Biochemist: The target is a CHAP domain-containing protein from Streptococcaceae: MQQNHPYAGGGCTDFVWQYFAAKGIYIANIVNGNGGYWGTNGVSQGVLRRTNLAPGVIASGFTDHFTGYGTSTTARTSPYGHVAVVTGVNPDGTFNVQEAGYGGTFPWGNVRTNISPENVVFLLPN

The starting binder is an antibody Fv: VH: QVQLVQSGAEVKKPGASVKVSCKASGYRFRRFYIHWVRQAPGQGLEWMGRIYPHNGETKYAPRLQDRVTMTRDTSTSTVYMELSSLRSEDTAVYYCARSGLFGVIDYWGQGTTVTVSS VL: DVVMTQSPLSLPVTLGQPASISCKSSQSSSTYNVNAVLHWFQQRPGQSPRRLIYRAVDRFSGVPDRFSGSGSGTDFTLKISRVEAEDVGVYYCMQQGPNHTTFGQGTRLEIK

Predicted complex (target, then binder):
């Protein structure tokens, strides 16, 4: 695990950074780059681009079903949002992830399945 | 470096319980799952369950869920696995192991031999 | 539950020759990408298992480059390009799920 990078000591953002670093892709710092802001601030700062849901892309969002605060696809309990790596896409259009959470919400390398893409954006590093 | 050190060998009679400890060092104990995996003599690896040390949340293999309990002590960075109502087929080496980057098990304890005999 | 099926279960090999071990998952890739959660382990005689390959294809640090992983979907292969005496042992594939982790039955590699 690399320790000297812009997201070191974070949860979800550190995990995603490490995932891509293992592939030789180094995600630059995003100013105001808490996980949910990757789809806005990350794109506007030229660090990330929007893409379609597919295995290997980044998922970013704020809604409770994605951040782990509940099941609502519209409620936003977390002010920070969340990011994860998409590991698969299911026939019903839901997706699966590997992730970690801020403050221990998700253990490092946690697997979740059958997440709704509603109000979640998908990204790749530039 | 990451190290998992387990308690010593146990000999038990059928119907008893055994509690094996696994002390972790060299990493942020609360952040990673610890798994328990056993191996009967001459047999393959059998996943028993896992614990998340931050909050103590567990998942157990369905075959064992009625007899296994996993706990942790964050102050000593130690996890415990207790197996009750022991049978002769529970004779095995019991390993603790950490999930690391990408959820892969990357470090294993040295193993604890539990022998159940009448 | 997911079932991981390894073949062969016993693999005698001549020193210096290649070896190939198959692992098949009962869970299709349409549920999730098994590559991301499929790993390989080596257990030498009398030792704890040790990590070899993660995410189906990536070697852990310190693993010789004669070991390689391949495959996708539900079918995965571990190859040893030239078997050495220290490669004797049992090889396991493992799939991580959200609730459960599953090991294959193991493949015992022996020198002829």
């Amino acid at each position: 695990m690399q320790q000297n990078h812009p997201y070191a000591g974070g949860g979800c953002t550190d995990f995603v950074w490490q995932y891509f670093a293992a592939k030789g892709i180094y995600i630059a710092n995003i100013v105001n780059g808490n996980g949910g802001y990757w789809g806005t601030n990350g794109v506007s700062q030229g660090v990330l681009r929007r893409t379609n849901l597919a295995p290997g892309v980044i998922a970013s969002g704020f809604t409770d079903h994605f951040t782990g605060y509940g099941t609502s696809t519209t409620a936003r309990t977390s002010p920070y949002g969340h990011v994860a790596v998409v590991t698969g896409v299911n026939p019903d259009g839901t997706f699966n992830v590997q992730e970690a959470g801020y403050g221990g919400t998700f253990p490092w390398g946690n697997v979740r399945t059958n997440i709704s893409p509603e109000n979640v954006v998908f990204l790749l590093p530039n | 470096q990451v190290q998992l050190v387990q308690s010593g060998a146990e000999v038990k009679k059928p119907g008893a319980s055994v509690k094996v400890s696994c002390k972790a060092s060299g990493y942020r104990f609360r952040r990673f799952y610890i798994h328990w995996v056993r191996q009967a003599p001459g047999q393959g690896l059998e996943w028993m369950g896992r614990i998340y040390p931050h909050n103590g949340e567990t998942k157990y293999a369905p075959r064992l869920q009625d007899r296994v309990t996993m706990t942790r002590d964050t102050s000593t960075s130690t996890v415990y696995m207790e197996l009750s109502s022991l049978r002769s087929e529970d004779t095995a080496v019991y390993y603790c192991a950490r999930s690391g980057l990408f959820g892969v098990i990357d470090y294993w304890g040295q193993g604890t031999t539990v022998t159940v005999s009448s | 539950d997911v079932v991981m099926t390894q073949s062969p279960l016993s693999l005698p090999v001549t020193l210096g020759q290649p070896a190939s071990i198959s692992c098949k998952s009962s869970q299709s890739s349409s549920t999730y990408n098994v590559n991301a959660v499929l790993h390989w382990f080596q257990q030498r005689p009398g030792q704890s298992p040790r990590r070899l390959i993660y995410r189906a294809v990536d070697r852990f640090s310190g693993v010789p480059d004669r070991f390689s992983g391949s495959g996708s979907g539900t079918d995965f292969t571990l190859k040893i390009s030239r078997v050495e005496a220290e490669d004797v042992g049992v090889y396991y594939c493992m799939q991580q799920g959200p609730n459960h982790t599953t090991f294959g039955q193991g493949t015992r590699l022996e020198i002829k």

Where do they meet?

Structural biologist: The structures and outcomes here are computed predictions, plausible but unverified by measurement. H: and L: mark the binder's heavy and light chains, target residues have no prefix, and each chain is numbered sequentially. CDR-H3 lies against the helix carrying Q18, Y19 and A22, while CDR-H1 and CDR-H2 meet the G104–W108 loop. The light chain covers the strands around T87 and V111.

Biochemist: Is binding better after H:F102T, or not?

Structural biologist: It's predicted to be far worse. This CDR-H3 phenylalanine rests against Y19 and A22, and its backbone hydrogen-bonds to Q98. Threonine gives no reliable pose, probably because it cannot supply that broad nonpolar surface.

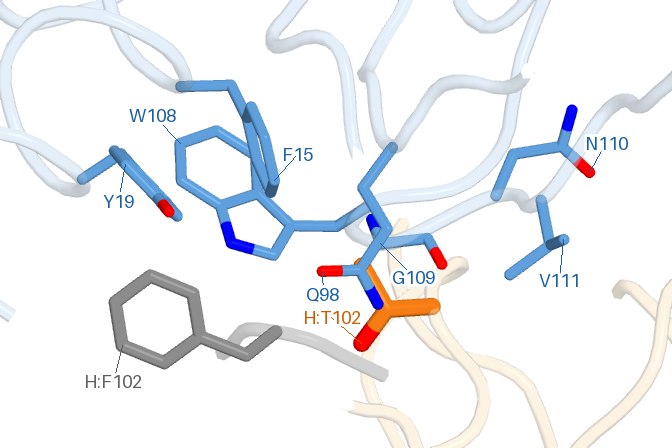
H:F102T overlaid on the earlier pose, with the old side chain gray, the new orange, and target residues including Y19 and Q98 blue. These views use one predicted model apiece and draw its polar contacts as dashes; the text counts only contacts that most of the models share.

Biochemist: Does H:F102H leave affinity intact?

Structural biologist: No, predicted affinity drops sharply. Histidine keeps a ring, but the binder's placement is again uncertain. Its smaller, more polar ring seems a poor substitute against Y19 and A22.

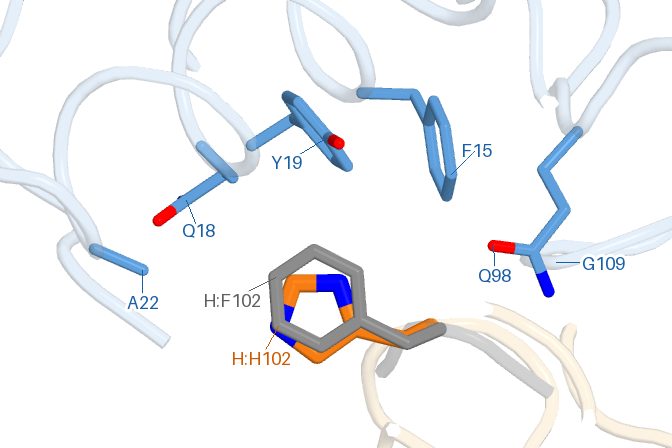
H:F102H overlaid on the earlier pose, near Q18, Y19 and A22.

Biochemist: How should L:P98Q rank against the best design so far?

Structural biologist: Above it in predicted binding, so it carries forward. In CDR-L3, proline contacts V111 and T113. Glutamine lies against V111 and R112 and hydrogen-bonds to both the backbone and side chain of T113. Those bonds likely explain the gain. Elsewhere, H:Y52 picks up F106.

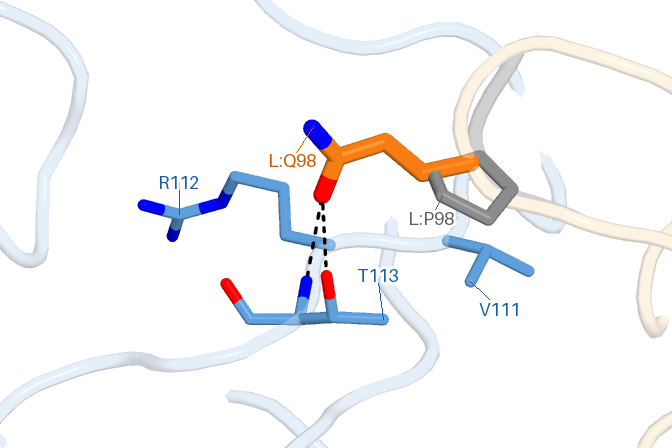
L:P98Q beside V111, R112 and T113.

Biochemist: Would adding H:H54Q make binding weaker or stronger?

Structural biologist: Stronger, the predictions say, and the edit stays. The CDR-H2 histidine sits against G104, whereas glutamine only grazes G103 and G104. These contacts don't explain the improvement.

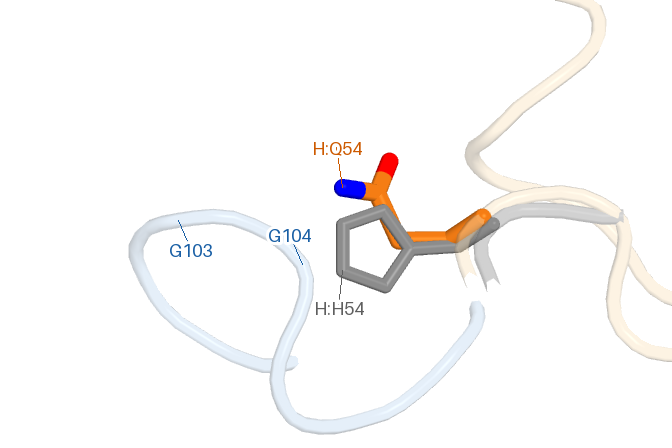
H:H54Q beside the target's G103 and G104.

Biochemist: With L:Q98Y, should I be worried or hopeful?

Structural biologist: Worried: binding is predicted to worsen greatly. No dependable pose emerges. Tyrosine's rigid ring probably cannot reproduce the bonds that glutamine's flexible amide makes with T113.

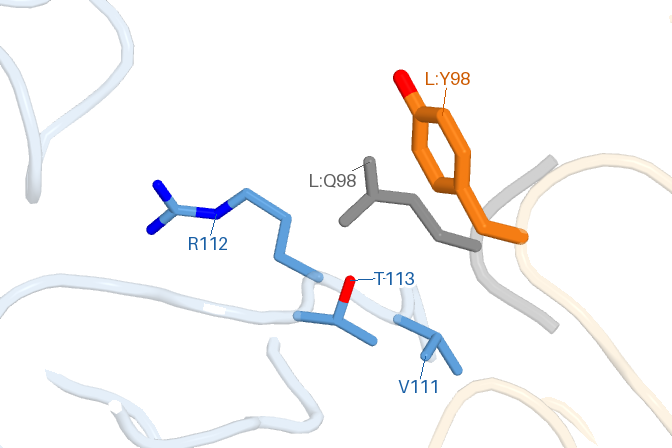
L:Q98Y beside V111, R112 and T113.

Biochemist: Is binding better after L:T31Y/L:Q98W, or not?

Structural biologist: It's computed to be much worse. L:T31 in CDR-L1 only brushes V89, N90 and P91, while L:Q98 bonds to T113. With both enlarged, the pose is unresolved. Losing glutamine could suffice, but the two effects can't be separated.

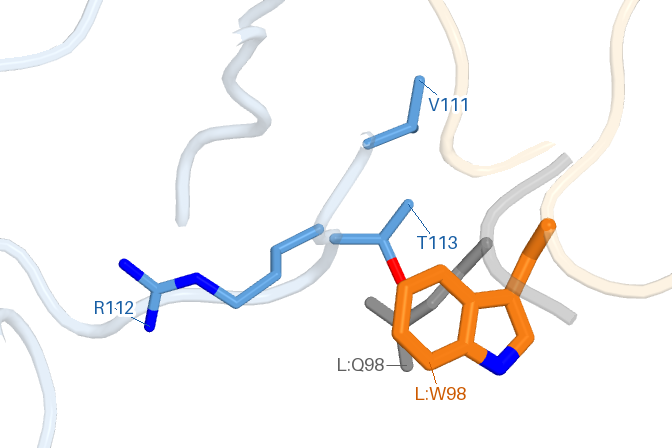
L:Q98W beside V111, R112 and T113.

Biochemist: Does H:G103K/L:A36Y preserve affinity?

Structural biologist: No, expected affinity falls steeply. H:G103 in CDR-H3 lightly touches Q98, W108 and G109, and L:A36 in CDR-L1 rests on T87. The design has no trustworthy pose, and either larger side chain might crowd the interface.

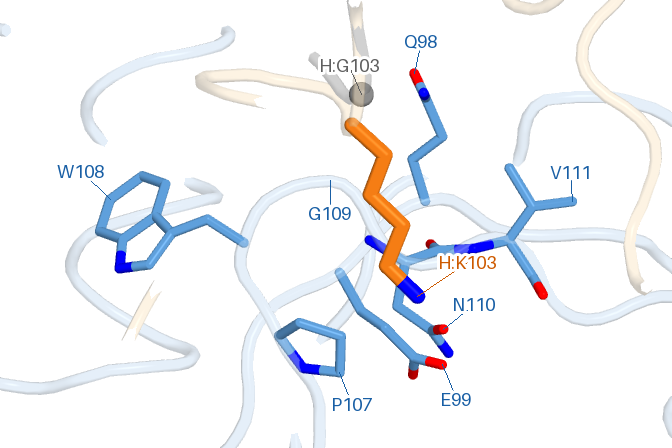
H:G103K overlaid on the earlier pose, near Q98, W108 and G109.

Biochemist: Where does H:G103E rank against the best design so far?

Structural biologist: Far below it in predicted binding. Replacing this glycine alone is enough to leave the placement uncertain. Since designs with either charge fare badly, limited room beside W108 and G109 seems the likelier cause.

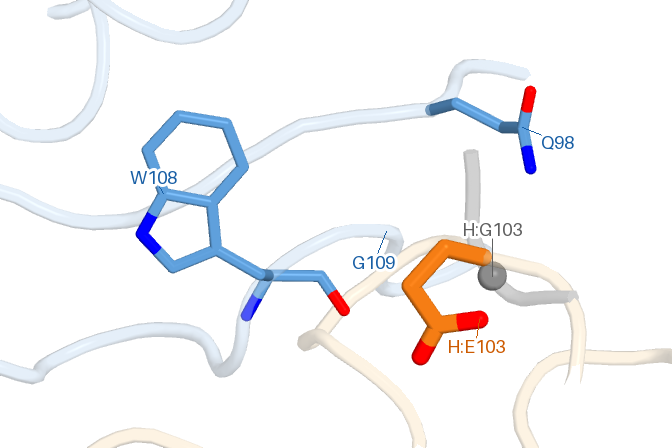
H:G103E overlaid on the earlier pose, near Q98, W108 and G109.

Biochemist: Would H:F32I/L:Q96S bind more weakly or more strongly?

Structural biologist: Much more weakly, by prediction. H:F32 in CDR-H1 nestles against M1 and W108, while L:Q96 in CDR-L3 bonds to the G109 backbone and contacts V111. Shorter side chains may not reach these partners, but there's no reliable pose, and neither edit is isolated.

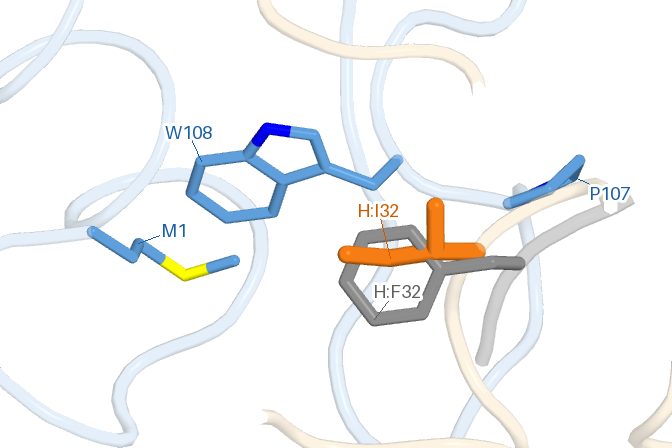
H:F32I beside M1, P107 and W108.

Biochemist: Is L:G97I cause for concern, or for optimism?

Structural biologist: Concern, as modelled binding is far worse. This CDR-L3 glycine only skims V111, and isoleucine leaves the pose undetermined. Direct contacts explain little, though the loop may need glycine's compactness or backbone freedom.

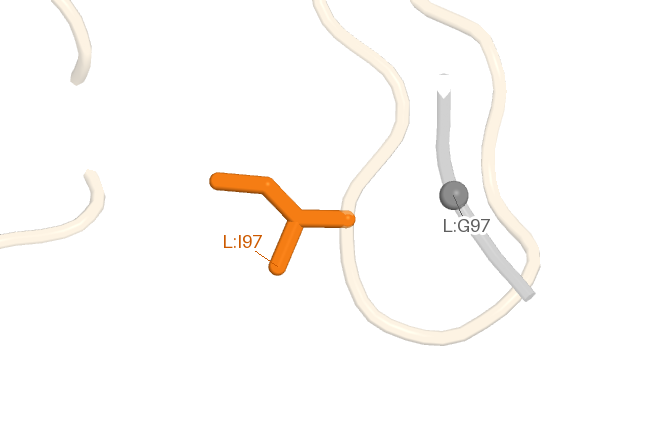
L:G97I, with no target residue close enough to draw.

Biochemist: Is binding better after H:Y33V/L:Y32G, or not?

Structural biologist: Better, as computed, and both edits carry forward. In CDR-H1, valine keeps tyrosine's contact with P107 but loses its hydrogen bond to N110. In CDR-L1, glycine gives up tyrosine's packing against N96 and just grazes P55 and T87. Those losses don't account for the gain, and neither edit can take the credit alone.

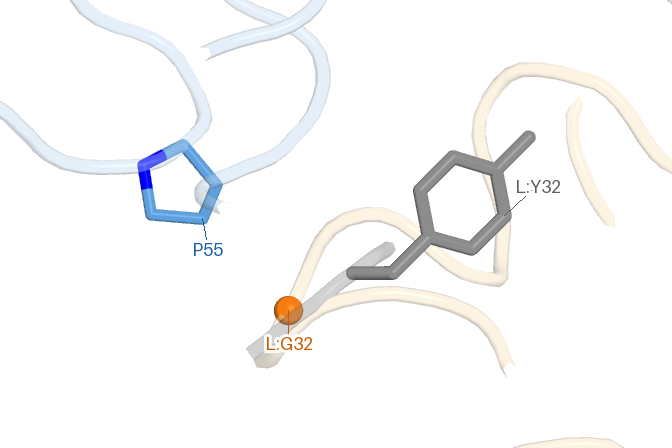
L:Y32G near P55, with the old binder overlaid on the new pose.

Biochemist: Does H:F32Y/H:G103I leave affinity intact?

Structural biologist: No, predicted affinity drops heavily. One edit adds a hydroxyl to the ring that meets M1 and W108, and the other puts a branched side chain near Q98 and G109. No convincing pose results. Crowding at H:G103 would fit the earlier designs, although H:F32Y may contribute.

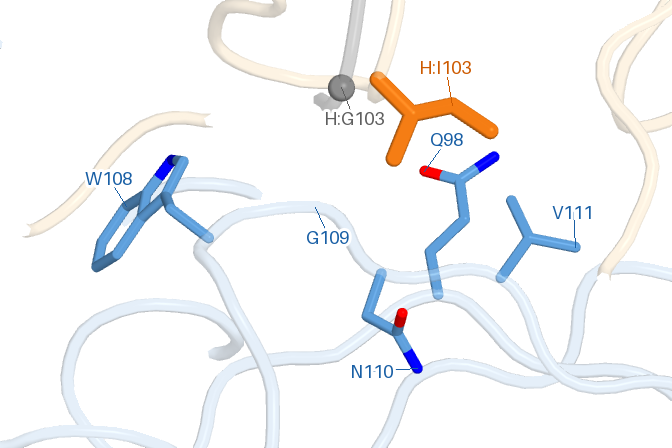
H:G103I beside Q98, W108 and G109.

Biochemist: How does H:Y52R rank against the best design so far?

Structural biologist: Far below it in modelled binding. The CDR-H2 tyrosine lies against G104, F106 and P107 and hydrogen-bonds to the G104 backbone. Arginine retains only P107, suggesting that a flexible, charged chain fits this loop poorly. A new contact between L:R55 and Y19 doesn't compensate.

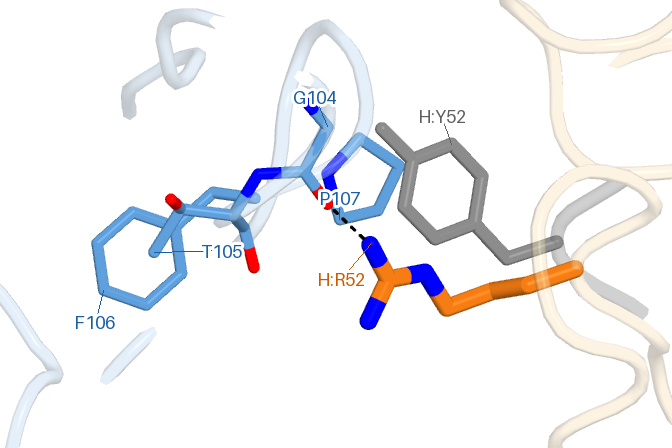
H:Y52R beside G104, F106 and P107.

Biochemist: Would H:G103S weaken binding or strengthen it?

Structural biologist: It's expected to weaken it. Unlike glycine, serine hydrogen-bonds to the G109 backbone, and H:L101 gains contact with F15. However, L:Q96 loses its own bond to G109, and H:F102 loses contact with Q18. Even a small side chain here apparently disturbs its neighbours, so a new bond need not be a net gain.

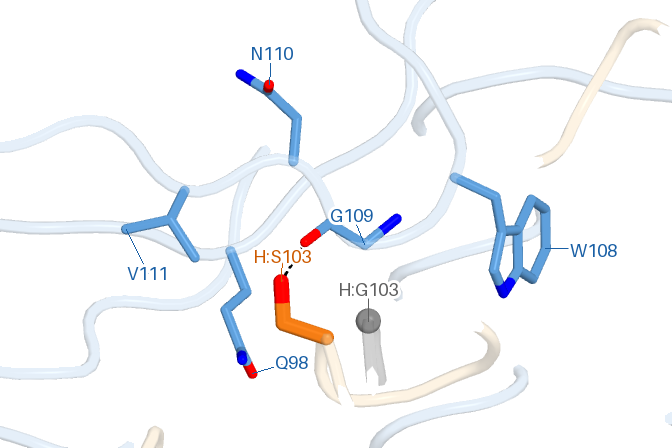
H:G103S beside Q98, W108 and G109.

Biochemist: What about L:G97I again, now with H:Y33V/L:Y32G present: should I be worried or hopeful?

Structural biologist: Worried, since predicted binding is again far worse. Isoleucine makes no stable target contact, both L:Q96 and L:Q98 lose V111, and L:Q96 loses its G109 bond. New hydrogen bonds from L:N33 to the T87 backbone and L:R55 to Y19 don't offset this. Glycine probably lets the loop position both glutamines.

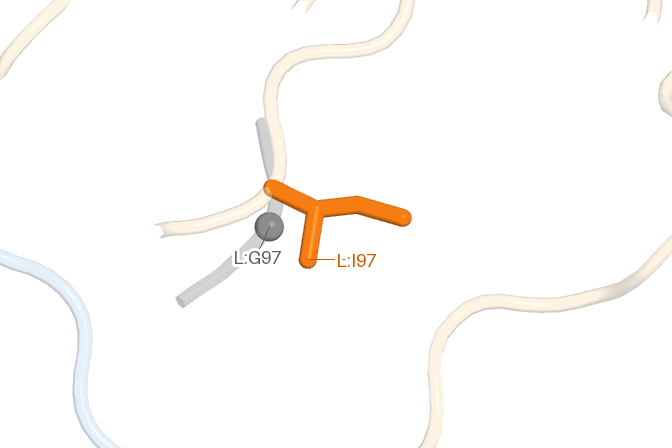
L:G97I, with no target residue near enough to show.

Biochemist: Is binding better after H:Y52M, or not?

Structural biologist: It's predicted to be much worse. Methionine keeps P107 but loses G104 and F106, and the backbone bond between H:R31 and W108 also goes. Hydrophobicity alone seems insufficient.

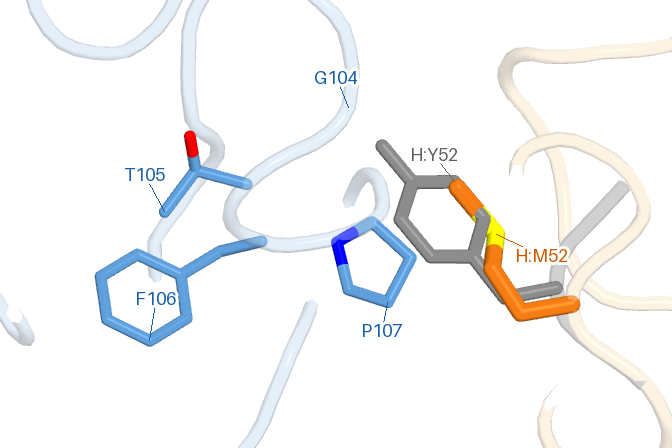
H:Y52M beside G104, F106 and P107.

Biochemist: Does H:Y52G preserve affinity?

Structural biologist: No, computed affinity falls sharply. Glycine keeps no lasting contact with the target. Together with arginine and methionine, it suggests that this loop favors tyrosine's combination of a flat ring and a hydrogen-bonding hydroxyl.

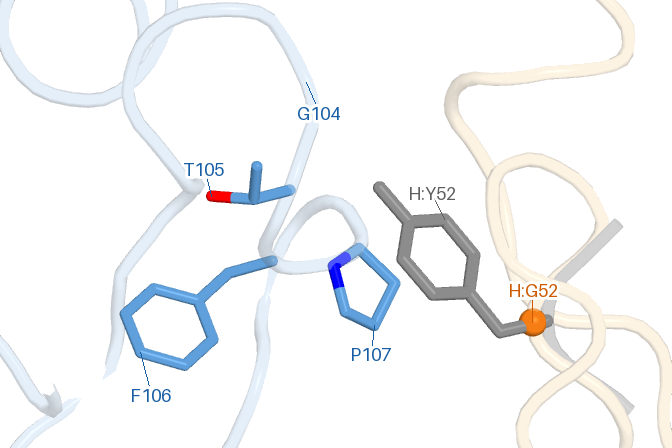
H:Y52G beside G104, F106 and P107.

Biochemist: Which design is best overall?

Structural biologist: The one carrying H:Y33V/H:H54Q/L:Y32G/L:P98Q. It has a confidently modelled interface and is predicted to bind far better than the start: VH: QVQLVQSGAEVKKPGASVKVSCKASGYRFRRFVIHWVRQAPGQGLEWMGRIYPQNGETKYAPRLQDRVTMTRDTSTSTVYMELSSLRSEDTAVYYCARSGLFGVIDYWGQGTTVTVSS VL: DVVMTQSPLSLPVTLGQPASISCKSSQSSSTGNVNAVLHWFQQRPGQSPRRLIYRAVDRFSGVPDRFSGSGSGTDFTLKISRVEAEDVGVYYCMQQGQNHTTFGQGTRLEIK

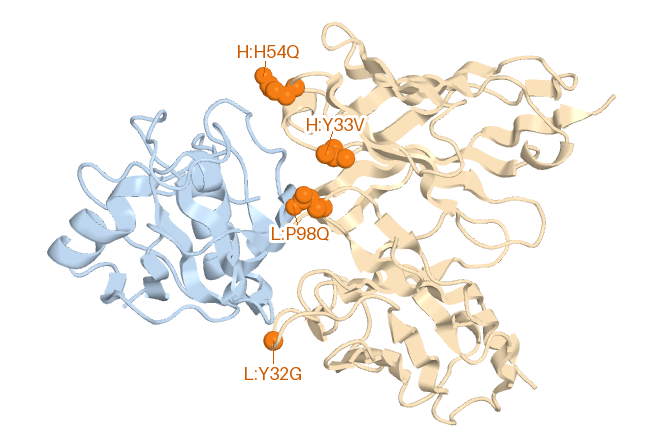
The final complex, with the target pale blue, the binder pale orange and side chains that differ from the start as orange spheres.

Biochemist: So what does this target want from a binder?

Structural biologist: The predictions favor two aromatic anchors: nonpolar H:F102 against the Q18–A22 helix, and H:Y52 against the G104–P107 loop, bonding to its backbone. They also favor a flexible amide at L:Q98 to pair with T113. H:R31, H:F32 and H:L101 surround W108, and L:Q96 bonds to Q98 and G109, though their individual contributions aren't isolated. H:Q54 and the smaller H:V33/L:G32 pair are preferred for reasons the contacts leave open.

The predictions argue against replacing either anchor, putting a bulky ring at L:Q98, or adding side chains at H:G103 and L:G97. Those glycines hardly touch the target, yet they appear to let their neighbours reach it.